# Sequence changes in a helical minibinder against a cold shock domain

## The target, the binder and the site

The target is a cold shock domain-containing protein from Alphaproteobacteria, and the binder is an 81-residue helical minibinder.

Target sequence: MRQGKVKWYNGKKCFGFITPDTPNENGNTDDVFVHSSSLKAAGIRFLNENDIVEFEEEVRNDKLSATTITLIQRDEESARRFQERRAERRRAIEDRKQREEKSTRRGFAFWKK

Starting binder sequence: SNKEAKALINYLQSMAKSPDDFMESLLDDMENMAEDDYDEDDREFLLRLLAQGLEFMRKNRISPSLRRRFYRIRARVLASQ

This is the structural model for those sequences.
């Protein structure tokens, strides 16, 4: 197993990459692909940039992919940025919801005629 | 990117137990990406995945329900701007 930091993970795209802390036994320093399916198997819902993980890997078409992954530590700064993005997203959803509610009520009343 | 699309396809192919299993996994990922509020970069990535899926279905027999899911999402992505 090697340890590394999450370079990025995109939950919408369902994958991301881990930057290993050390080369593997072949001296390979490449980033390691991680898919949401490996996270789901480990009970991990998401990763944030700079989270510390431990993982096993295999080579697929000359690319490293994580097979087993364990979350070692959440990065505090990345967790704060994640919460800031959630707050922005939540605000946008509330604004859309209020517009939809006004539109639905106006249209619903019109329909009753 | 093309490199990212290849990485995802390679992973899904390596994990698939059957052609239908690959297509289902690919469709699950594409449907997640095609939820509301995707941008042009997401659309371009989706188009790359759709091209790979279409080629895969040319070479493999895929169940009718999965084929219907694929063409439904393809139509949706092609219609978006």
């Amino acid at each position: 197993m090697r340890q590394g930091k999450v370079k990025w993970y995109n939950g919408k795209k369902c994958f991301g990459f881990i930057t290993p802390d050390t080369p593997n036994e072949n001296g390979n320093t490449d980033d390691v692909f991680v898919h949401s399916s490996s996270l789901k198997a480990a009970g991990i819902r998401f990763l944030n940039e700079n989270d510390i993980v431990e993982f096993e890997e295999e080579v697929r078409n000359d690319k490293l992919s994580a097979t087993t992954i364990t979350l070692i530590q959440r990065d505090e700064e990345s967790a704060r940025r994640f919460q800031e993005r959630r707050a922005e997203r939540r605000r946008a959803i509330e604004d859309r919801k209020q517009r939809e509610e006004k539109s639905t009520r106006r249209g619903f009343a019109f329909w009753k005629k | 990117s093309n490199k990212e699309a290849k990485a995802l396809i390679n992973y899904l192919q390596s994990m698939a137990k059957s052609p239908d299993d690959f297509m289902e996994s690919l469709l699950d990922d594409m449907e997640n990406m095609a939820e509301d509020d995707y941008d042009e970069d997401d659309r371009e990535f989706l188009l790359r995945l759709l091209a790979q899926g279409l080629e895969f279905m040319r070479k493999n027999r895929i169940s009718p329900s999965l084929r219907r899911r694929f063409y439904r999402i393809r139509a949706r992505v092609l219609a978006s701007q």

Cold shock domains are small β-barrels, best known for binding single-stranded nucleic acids. The site used here combines exposed aromatic residues (W8, F15, F33) with H35, C14 and a strongly basic rim formed by K12, K13, R60 and R89. In the starting model, helix 1 of the binder covers the aromatic part: E4 lies against W8 and F15 and forms a salt bridge with K13, A7 touches F33, L8 touches F15, and Y11 rests on F33 and H35. Further along, S14 and M15 meet R60. Helix 2 brings D29 to C14 and H35, the following loop places N32 and M33 by the K12 region, and helix 3 contributes D42 and F45.

Both the structures and the outcomes are computed, not measured, so real binding could differ from what is described. Each trial is judged against the reference, the best design up to that point, and its replacements are carried forward only if the calculation favors them over it.

## 1. Trial 1: L8->F + L12->E

This pair, on helix 1 of the binder, is far inferior to the reference by the score. In the reference, L8 sits against the target's F15 and L12 against H35. With F8 and E12 in place, the model no longer settles on a reliable arrangement, so no new contacts can be read. L8->F keeps an apolar side chain, whereas L12->E introduces a negative charge, but the two were changed together and the loss cannot be assigned to either.

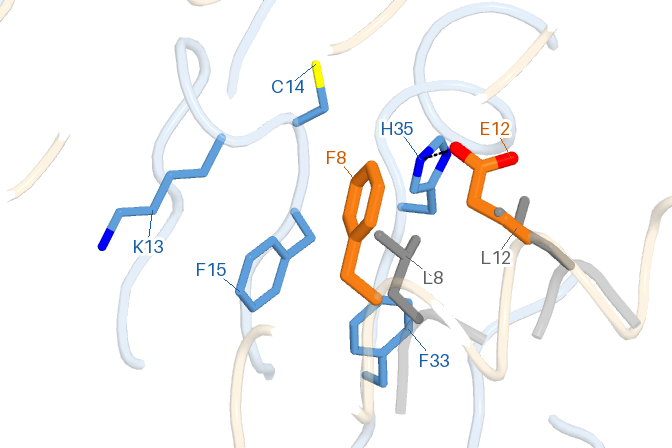
Close-up of L8->F + L12->E, with the old side chains in gray, the new ones in orange and the target's K13, C14, F15, F33 and H35 in blue. Here and below, any dashes link polar atoms that lie close in one sampled model; the description keeps to bonds found in a majority of the models.

## 2. Trial 2: D29->I

The calculation strongly disfavors this replacement on helix 2. D29 touches the target's C14 and hydrogen-bonds to H35. Isoleucine is apolar and its side chain cannot form a hydrogen bond, which probably matters here, since the predicted complex loses its definition once the aspartate is gone.

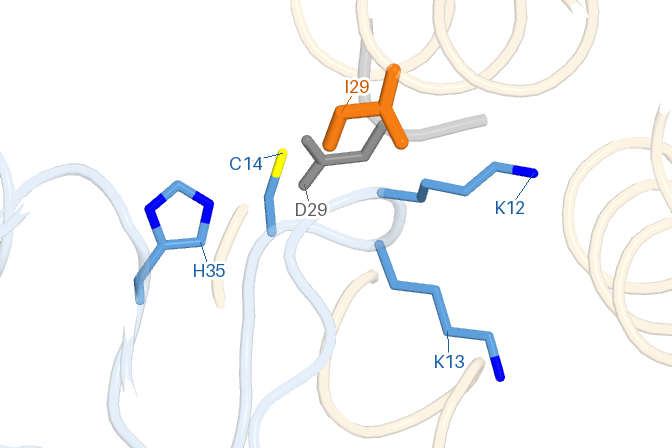
Close-up of D29->I, with the target's K12, K13, C14 and H35 drawn.

## 3. Trial 3: M33->H

The predicted effect of this loop replacement is neutral. M33 lies against the target's K12 and K13. H33 keeps both contacts, and its side chain adds a hydrogen bond to the backbone of K12. The whole pose shifts, however. D39 of the binder gains a salt bridge with R89, while Y11 loses its hydrogen bond to S37, and the binder's N10 gives up its side-chain contacts with N61 for a backbone hydrogen bond to the same residue. These gains and losses may roughly cancel. M33 stays.

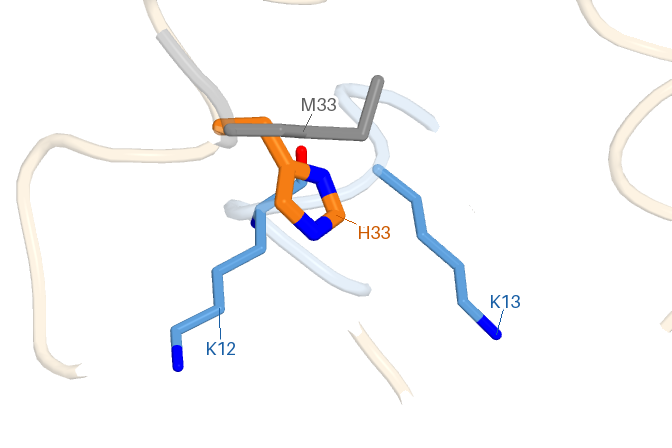
Close-up of M33->H, the old binder laid onto the new pose, with the target's K12 and K13 drawn.

## 4. Trial 4: Y11->K

This helix 1 replacement is predicted to weaken binding by a large margin. Y11 covers the target's F33 and H35 and hydrogen-bonds to S37. Lysine has no aromatic ring to lay on those residues and carries a positive charge towards a site already rich in basic side chains, which likely explains why no dependable pose is found.

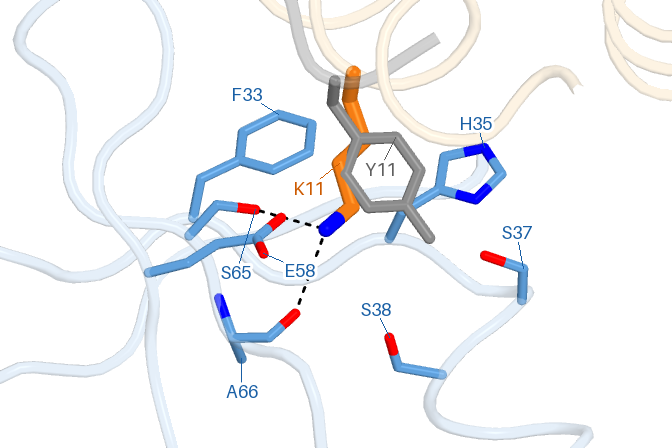
Close-up of Y11->K, with the target's F33, H35, S37, S38, E58, S65 and A66 drawn.

## 5. Trial 5: L8->M + L12->W

By the score, this pair is level with the reference. M8 still covers the target's F15 and now reaches F33 as well, while W12 keeps the contact with H35. Elsewhere, the binder's Q13 comes to rest on R60, but D29 loses its contact with C14 and N32 its hydrogen bond to the backbone of G11. Both new side chains remain largely apolar, which fits the surface they face. Neither is carried forward.

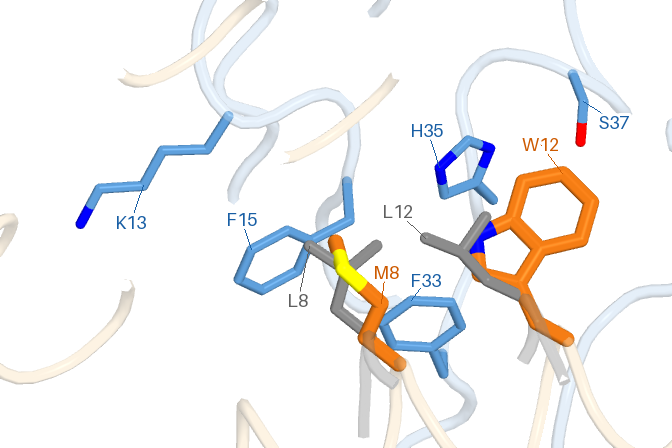
Close-up of L8->M + L12->W, with the target's K13, F15, F33, H35 and S37 drawn.

## 6. Trial 6: A7->G

The predicted effect is strongly negative, although only a methyl group is removed. A7 touches the target's F33 from helix 1, and G7 has no lasting contact. The disturbance spreads: E4 comes away from W8, and the binder's N10 loses its hydrogen bond and its packing with N61. Glycine also makes helices more flexible, so a less firmly held helix 1 may contribute.

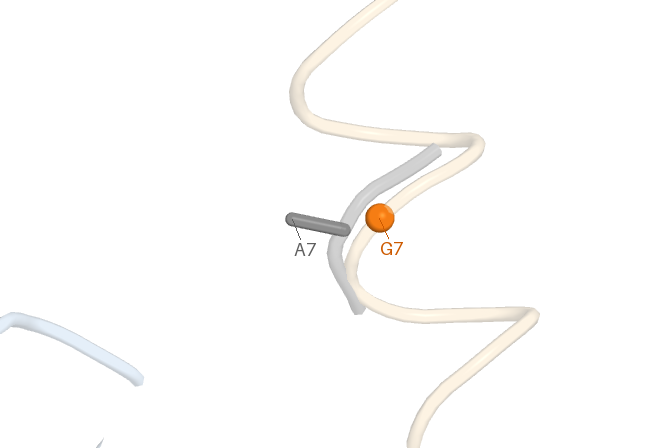
Close-up of A7->G, the old binder laid onto the new pose, with no target residue close enough to be drawn.

## 7. Trial 7: D36->R + Y38->H

The calculation finds no real difference between this pair and the reference. Both loop residues start with only marginal contact with the target's K12. R36 moves more firmly against K12 and its side chain hydrogen-bonds to the backbone of G11, while H38 stays marginal. Against this, Y11 loses its hydrogen bond to S37. Placing an arginine beside a lysine may also cost something through like charges. D36 and Y38 are retained.

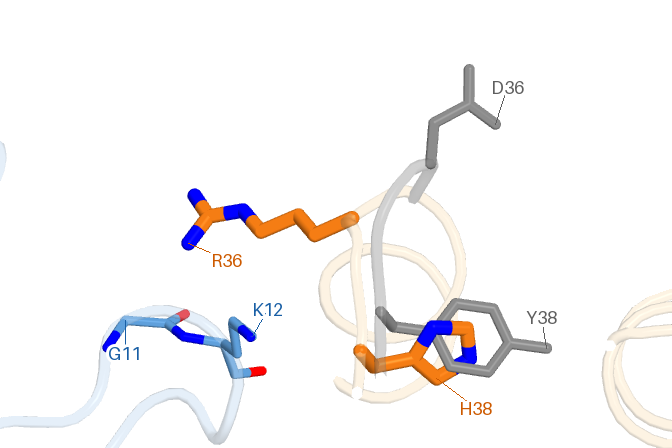
Close-up of D36->R + Y38->H, the old binder laid onto the new pose, with the target's G11 and K12 drawn.

## 8. Trial 8: D42->E

This helix 3 replacement is superior to the reference by the score, and E42 is carried forward. D42 forms a salt bridge with the target's K12. E42, with the same charge on a longer side chain, lies along K12 and forms its salt bridge with R89 instead. The binder's D41 gains a salt bridge with K13, and the backbone of M33 a hydrogen bond to K12. Y11 loses its bond to S37, and the binder's N10 again trades side-chain contacts with N61 for a backbone hydrogen bond. The extra reach towards a basic rim is a plausible source of the gain.

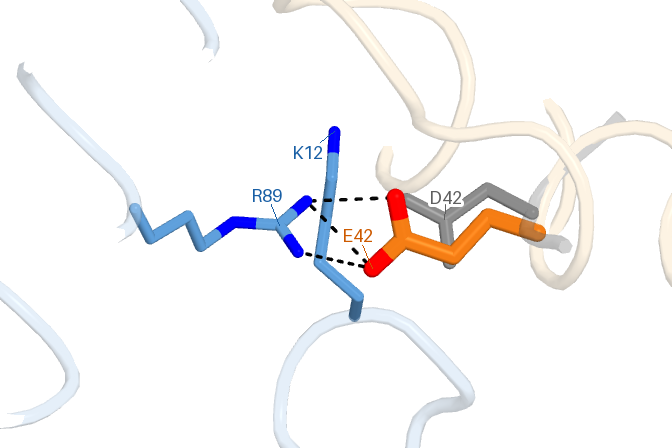
Close-up of D42->E, the old binder laid onto the new pose, with the target's K12 and R89 drawn.

## 9. Trial 9: E40->D

The predicted effect of this replacement, also on helix 3, is negligible. Neither E40 nor D40 has a lasting contact with the target, and the negative charge is the same. With nothing at the interface altered, an even result is unsurprising, and E40 remains.

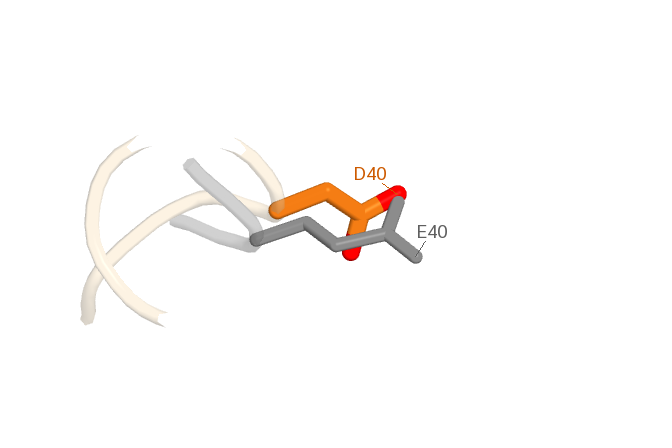
Close-up of E40->D, with no target residue close enough to be drawn.

## 10. Trial 10: E24->R + N32->H

This pair is favored by the calculation, and both R24 and H32 enter the reference. Position 24, on helix 2, touches nothing on the target before or after. In the loop, N32 hydrogen-bonds through its side chain to the backbone of G11 and rests on C14. H32 keeps both contacts and also covers K12. D37 gains a backbone hydrogen bond to R89 and a salt bridge with R96. The larger histidine side chain may help, but since the replacements were made together, a share for R24 cannot be excluded.

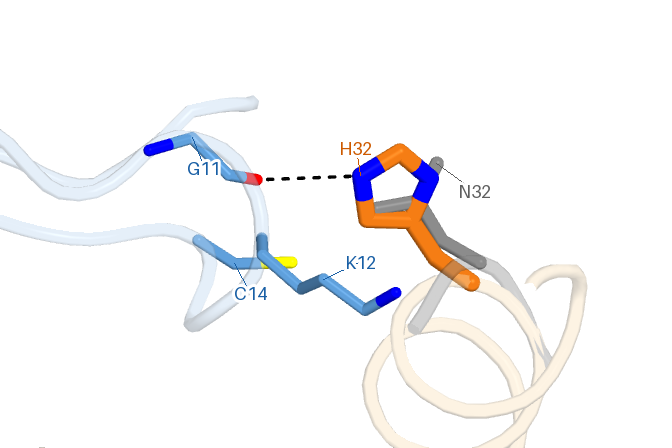
Close-up of N32->H, with the target's G11, K12 and C14 drawn.

## 11. Trial 11: L8->W + M15->R

This helix 1 pair is far inferior to the reference by the score. L8 lies on the target's F15, and M15 lies on R60. With W8 and R15 present, no trustworthy arrangement emerges. R15 would bring a positive charge towards the positively charged R60, a possible factor, but the much larger side chain at position 8 could equally be responsible, and the trial does not separate them.

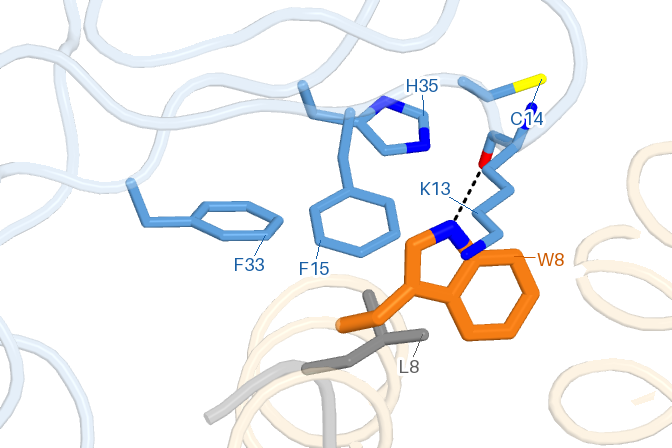
Close-up of L8->W, with the target's K13, C14, F15, F33 and H35 drawn.

## 12. Trial 12: M33->D

This loop replacement is predicted to strengthen binding, and D33 is carried forward. The contacts alone would not suggest it: M33 touches the target's K12 and K13 and makes a backbone hydrogen bond to K12, whereas D33 has no steady contact at all. Other binder residues adjust. Y11 exchanges S65 for R60, Y38 settles on K12, and E42 hydrogen-bonds to the target's N10. A negative charge in the neighborhood of two lysines may be favorable even without direct contact, but this remains a guess.

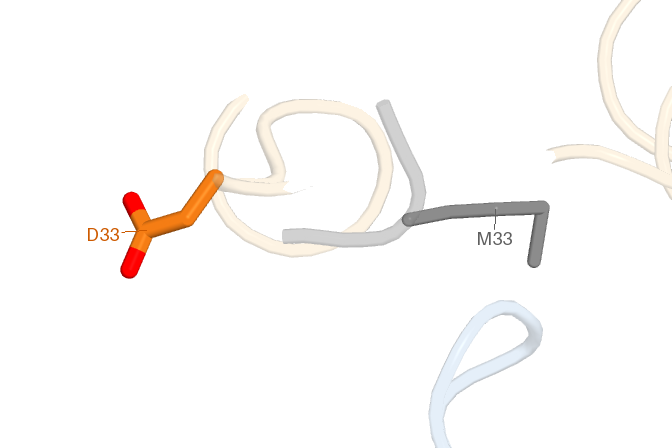
Close-up of M33->D, the old binder laid onto the new pose, with no target residue close enough to be drawn.

## 13. Trial 13: Y11->W

Here the score hardly moves. Y11 now covers the target's F33, H35 and R60. W11 holds on to F33 and H35 but gives up R60, while A7 gains contact with F15. Tryptophan is also a large aromatic residue, which probably explains why it serves about as well as tyrosine. Y11 is kept.

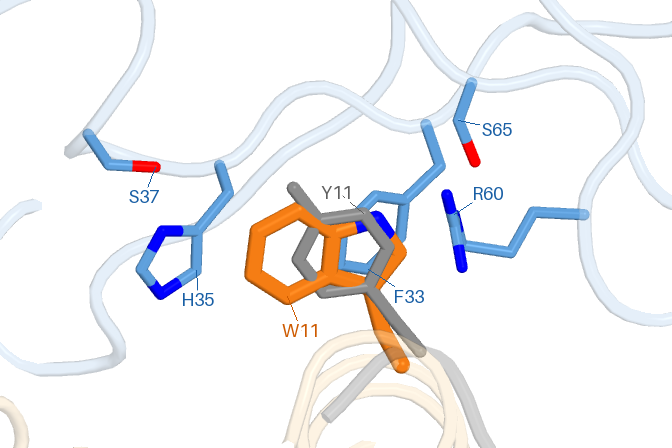
Close-up of Y11->W, with the target's F33, H35, S37, R60 and S65 drawn.

## 14. Trial 14: Y11->W + M15->V

The calculation again rates the pair on a par with the reference. W11 behaves as before, covering the target's F33 and H35 without R60. V15 is shorter than M15 but still rests on R60. Both side chains at position 15 are apolar, so the character of that contact is preserved. Neither replacement is adopted.

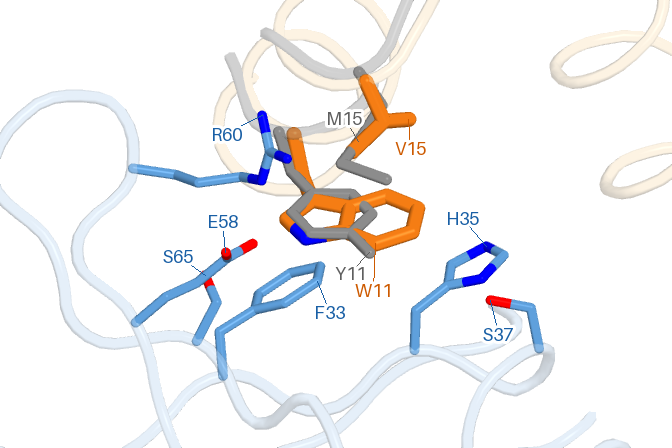
Close-up of Y11->W + M15->V, with the target's F33, H35, S37, E58, R60 and S65 drawn.

## 15. Trial 15: K3->A

This replacement near the start of helix 1 leaves predicted binding essentially unchanged. K3 has no lasting contact with the target, and neither does A3. A positive charge is removed, but at a position that takes no direct part in the interface. K3 stays.

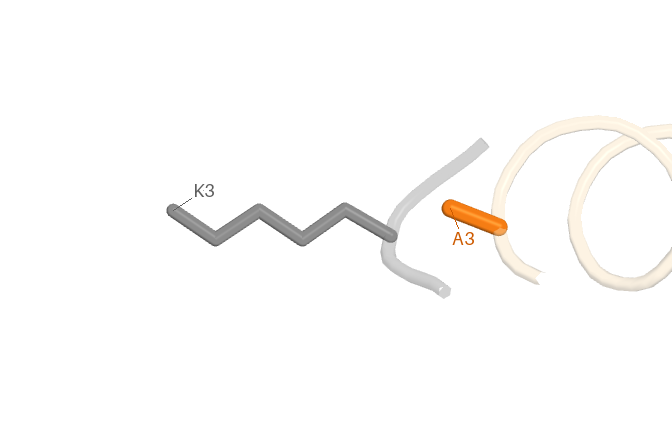
Close-up of K3->A, with no target residue close enough to be drawn.

## 16. Trial 16: F45->E

The predicted effect of this helix 3 replacement is strongly negative. F45 lies against the target's K13 and F15. E45 has only a fleeting contact with K13 and none with F15. Nearby, Y38 leaves K12, D41 loses its salt bridge with K13, and E42 its hydrogen bond to the target's N10. A negative charge might seem suited to K13, but it apparently does not make up for the lost aromatic contact.

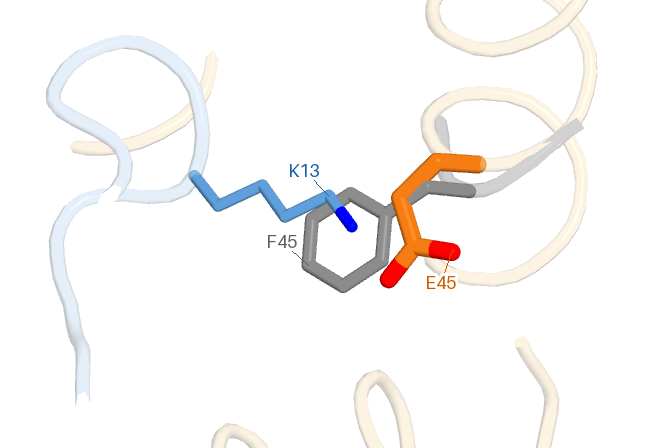
Close-up of F45->E, the old binder laid onto the new pose, with the target's K13 drawn.

## 17. Trial 17: Y11->W + L12->Y

This pair is inferior to the reference by the score, a clear drop though not a collapse. W11 once more keeps the target's F33 and H35 and loses R60. Position 12 has only slight contact with H35, whether leucine or tyrosine. D39 gains contact with R89, but H32 leaves K12 and D37 loses its backbone hydrogen bond to K12. Since Y11->W alone is neutral against this same reference, the deficit points to L12->Y in this setting. Its own contacts do not explain why.

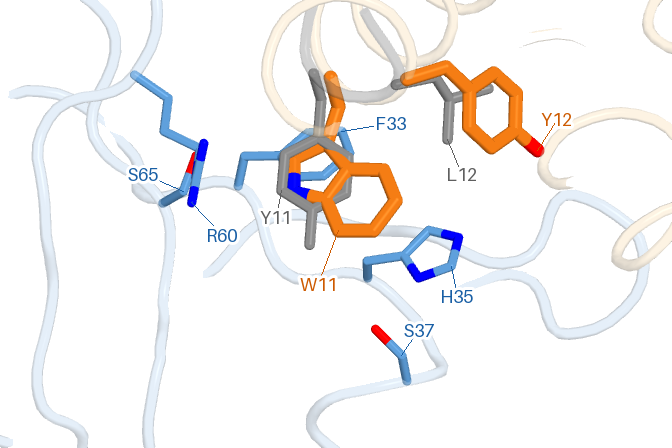
Close-up of Y11->W + L12->Y, with the target's F33, H35, S37, R60 and S65 drawn.

## 18. Trial 18: Y11->W + Y71->F

The pair matches the reference by the score. W11 shows its usual pattern, with the target's F33 and H35 kept and R60 lost. Y71, on helix 4, has no steady contact with the target, and F71 has none either, so removing its hydroxyl group changes nothing visible at the interface. The reference is left unaltered.

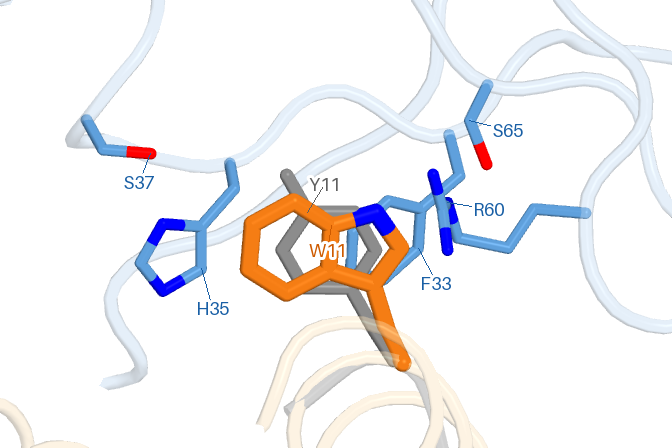
Close-up of Y11->W, with the target's F33, H35, S37, R60 and S65 drawn.

## The final design

The best design is the reference set in Trial 12, which combines E24->R, N32->H, M33->D and D42->E. The calculation places it far above the starting design, with a confidently predicted interface.

Final binder sequence: SNKEAKALINYLQSMAKSPDDFMRSLLDDMEHDAEDDYDEDEREFLLRLLAQGLEFMRKNRISPSLRRRFYRIRARVLASQ

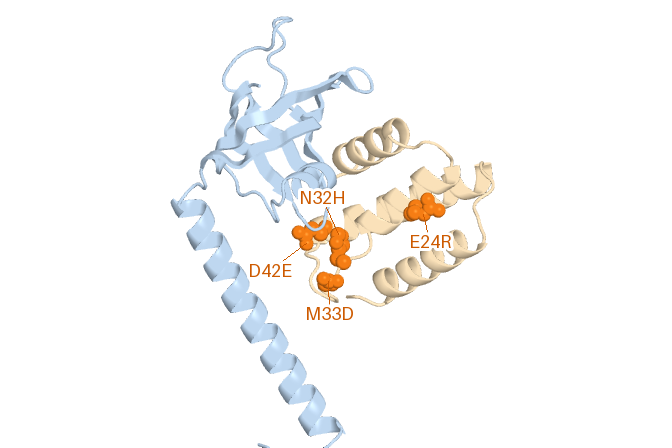
The whole final complex, with the target in pale blue, the binder in pale orange and the side chains that differ from the start shown as orange spheres.

## What this target wants from a binder

The predictions favor an apolar and aromatic core facing the target's F15, F33 and H35. Position 11 needs a large aromatic side chain: tyrosine and tryptophan score alike, and lysine fails badly. Position 45 needs its phenylalanine, as glutamate is no substitute. Position 7 favors alanine over glycine. At position 8, leucine is the safe choice; methionine is tolerated alongside L12->W, while phenylalanine and tryptophan appear only in failed pairs and are not condemned by themselves. Leucine is also best kept at position 12, where tyrosine seems costly and glutamate remains unresolved.

Around this core, the basic rim favors acidic side chains of suitable length. Glutamate at position 42 is preferred to aspartate, and in the final model it lies on K12 and hydrogen-bonds to the target's N10, while D37 and D41 form salt bridges with the rim's basic residues. D33 is favored over methionine without touching the target, whereas histidine there brought no gain in an earlier reference. D29 should keep its polar side chain beside H35. Histidine at position 32 looks helpful, though its benefit is not separated from that of R24. Facing R60, position 15 accepts methionine or valine; arginine there is a doubtful choice, tested only together with L8->W.

What the predictions advise against is breaking the apolar core with charge, or loosening helix 1 with glycine. Changes at positions without contact, such as 3 and 40, have little predicted effect, though D33 shows that a residue need not touch the target to matter.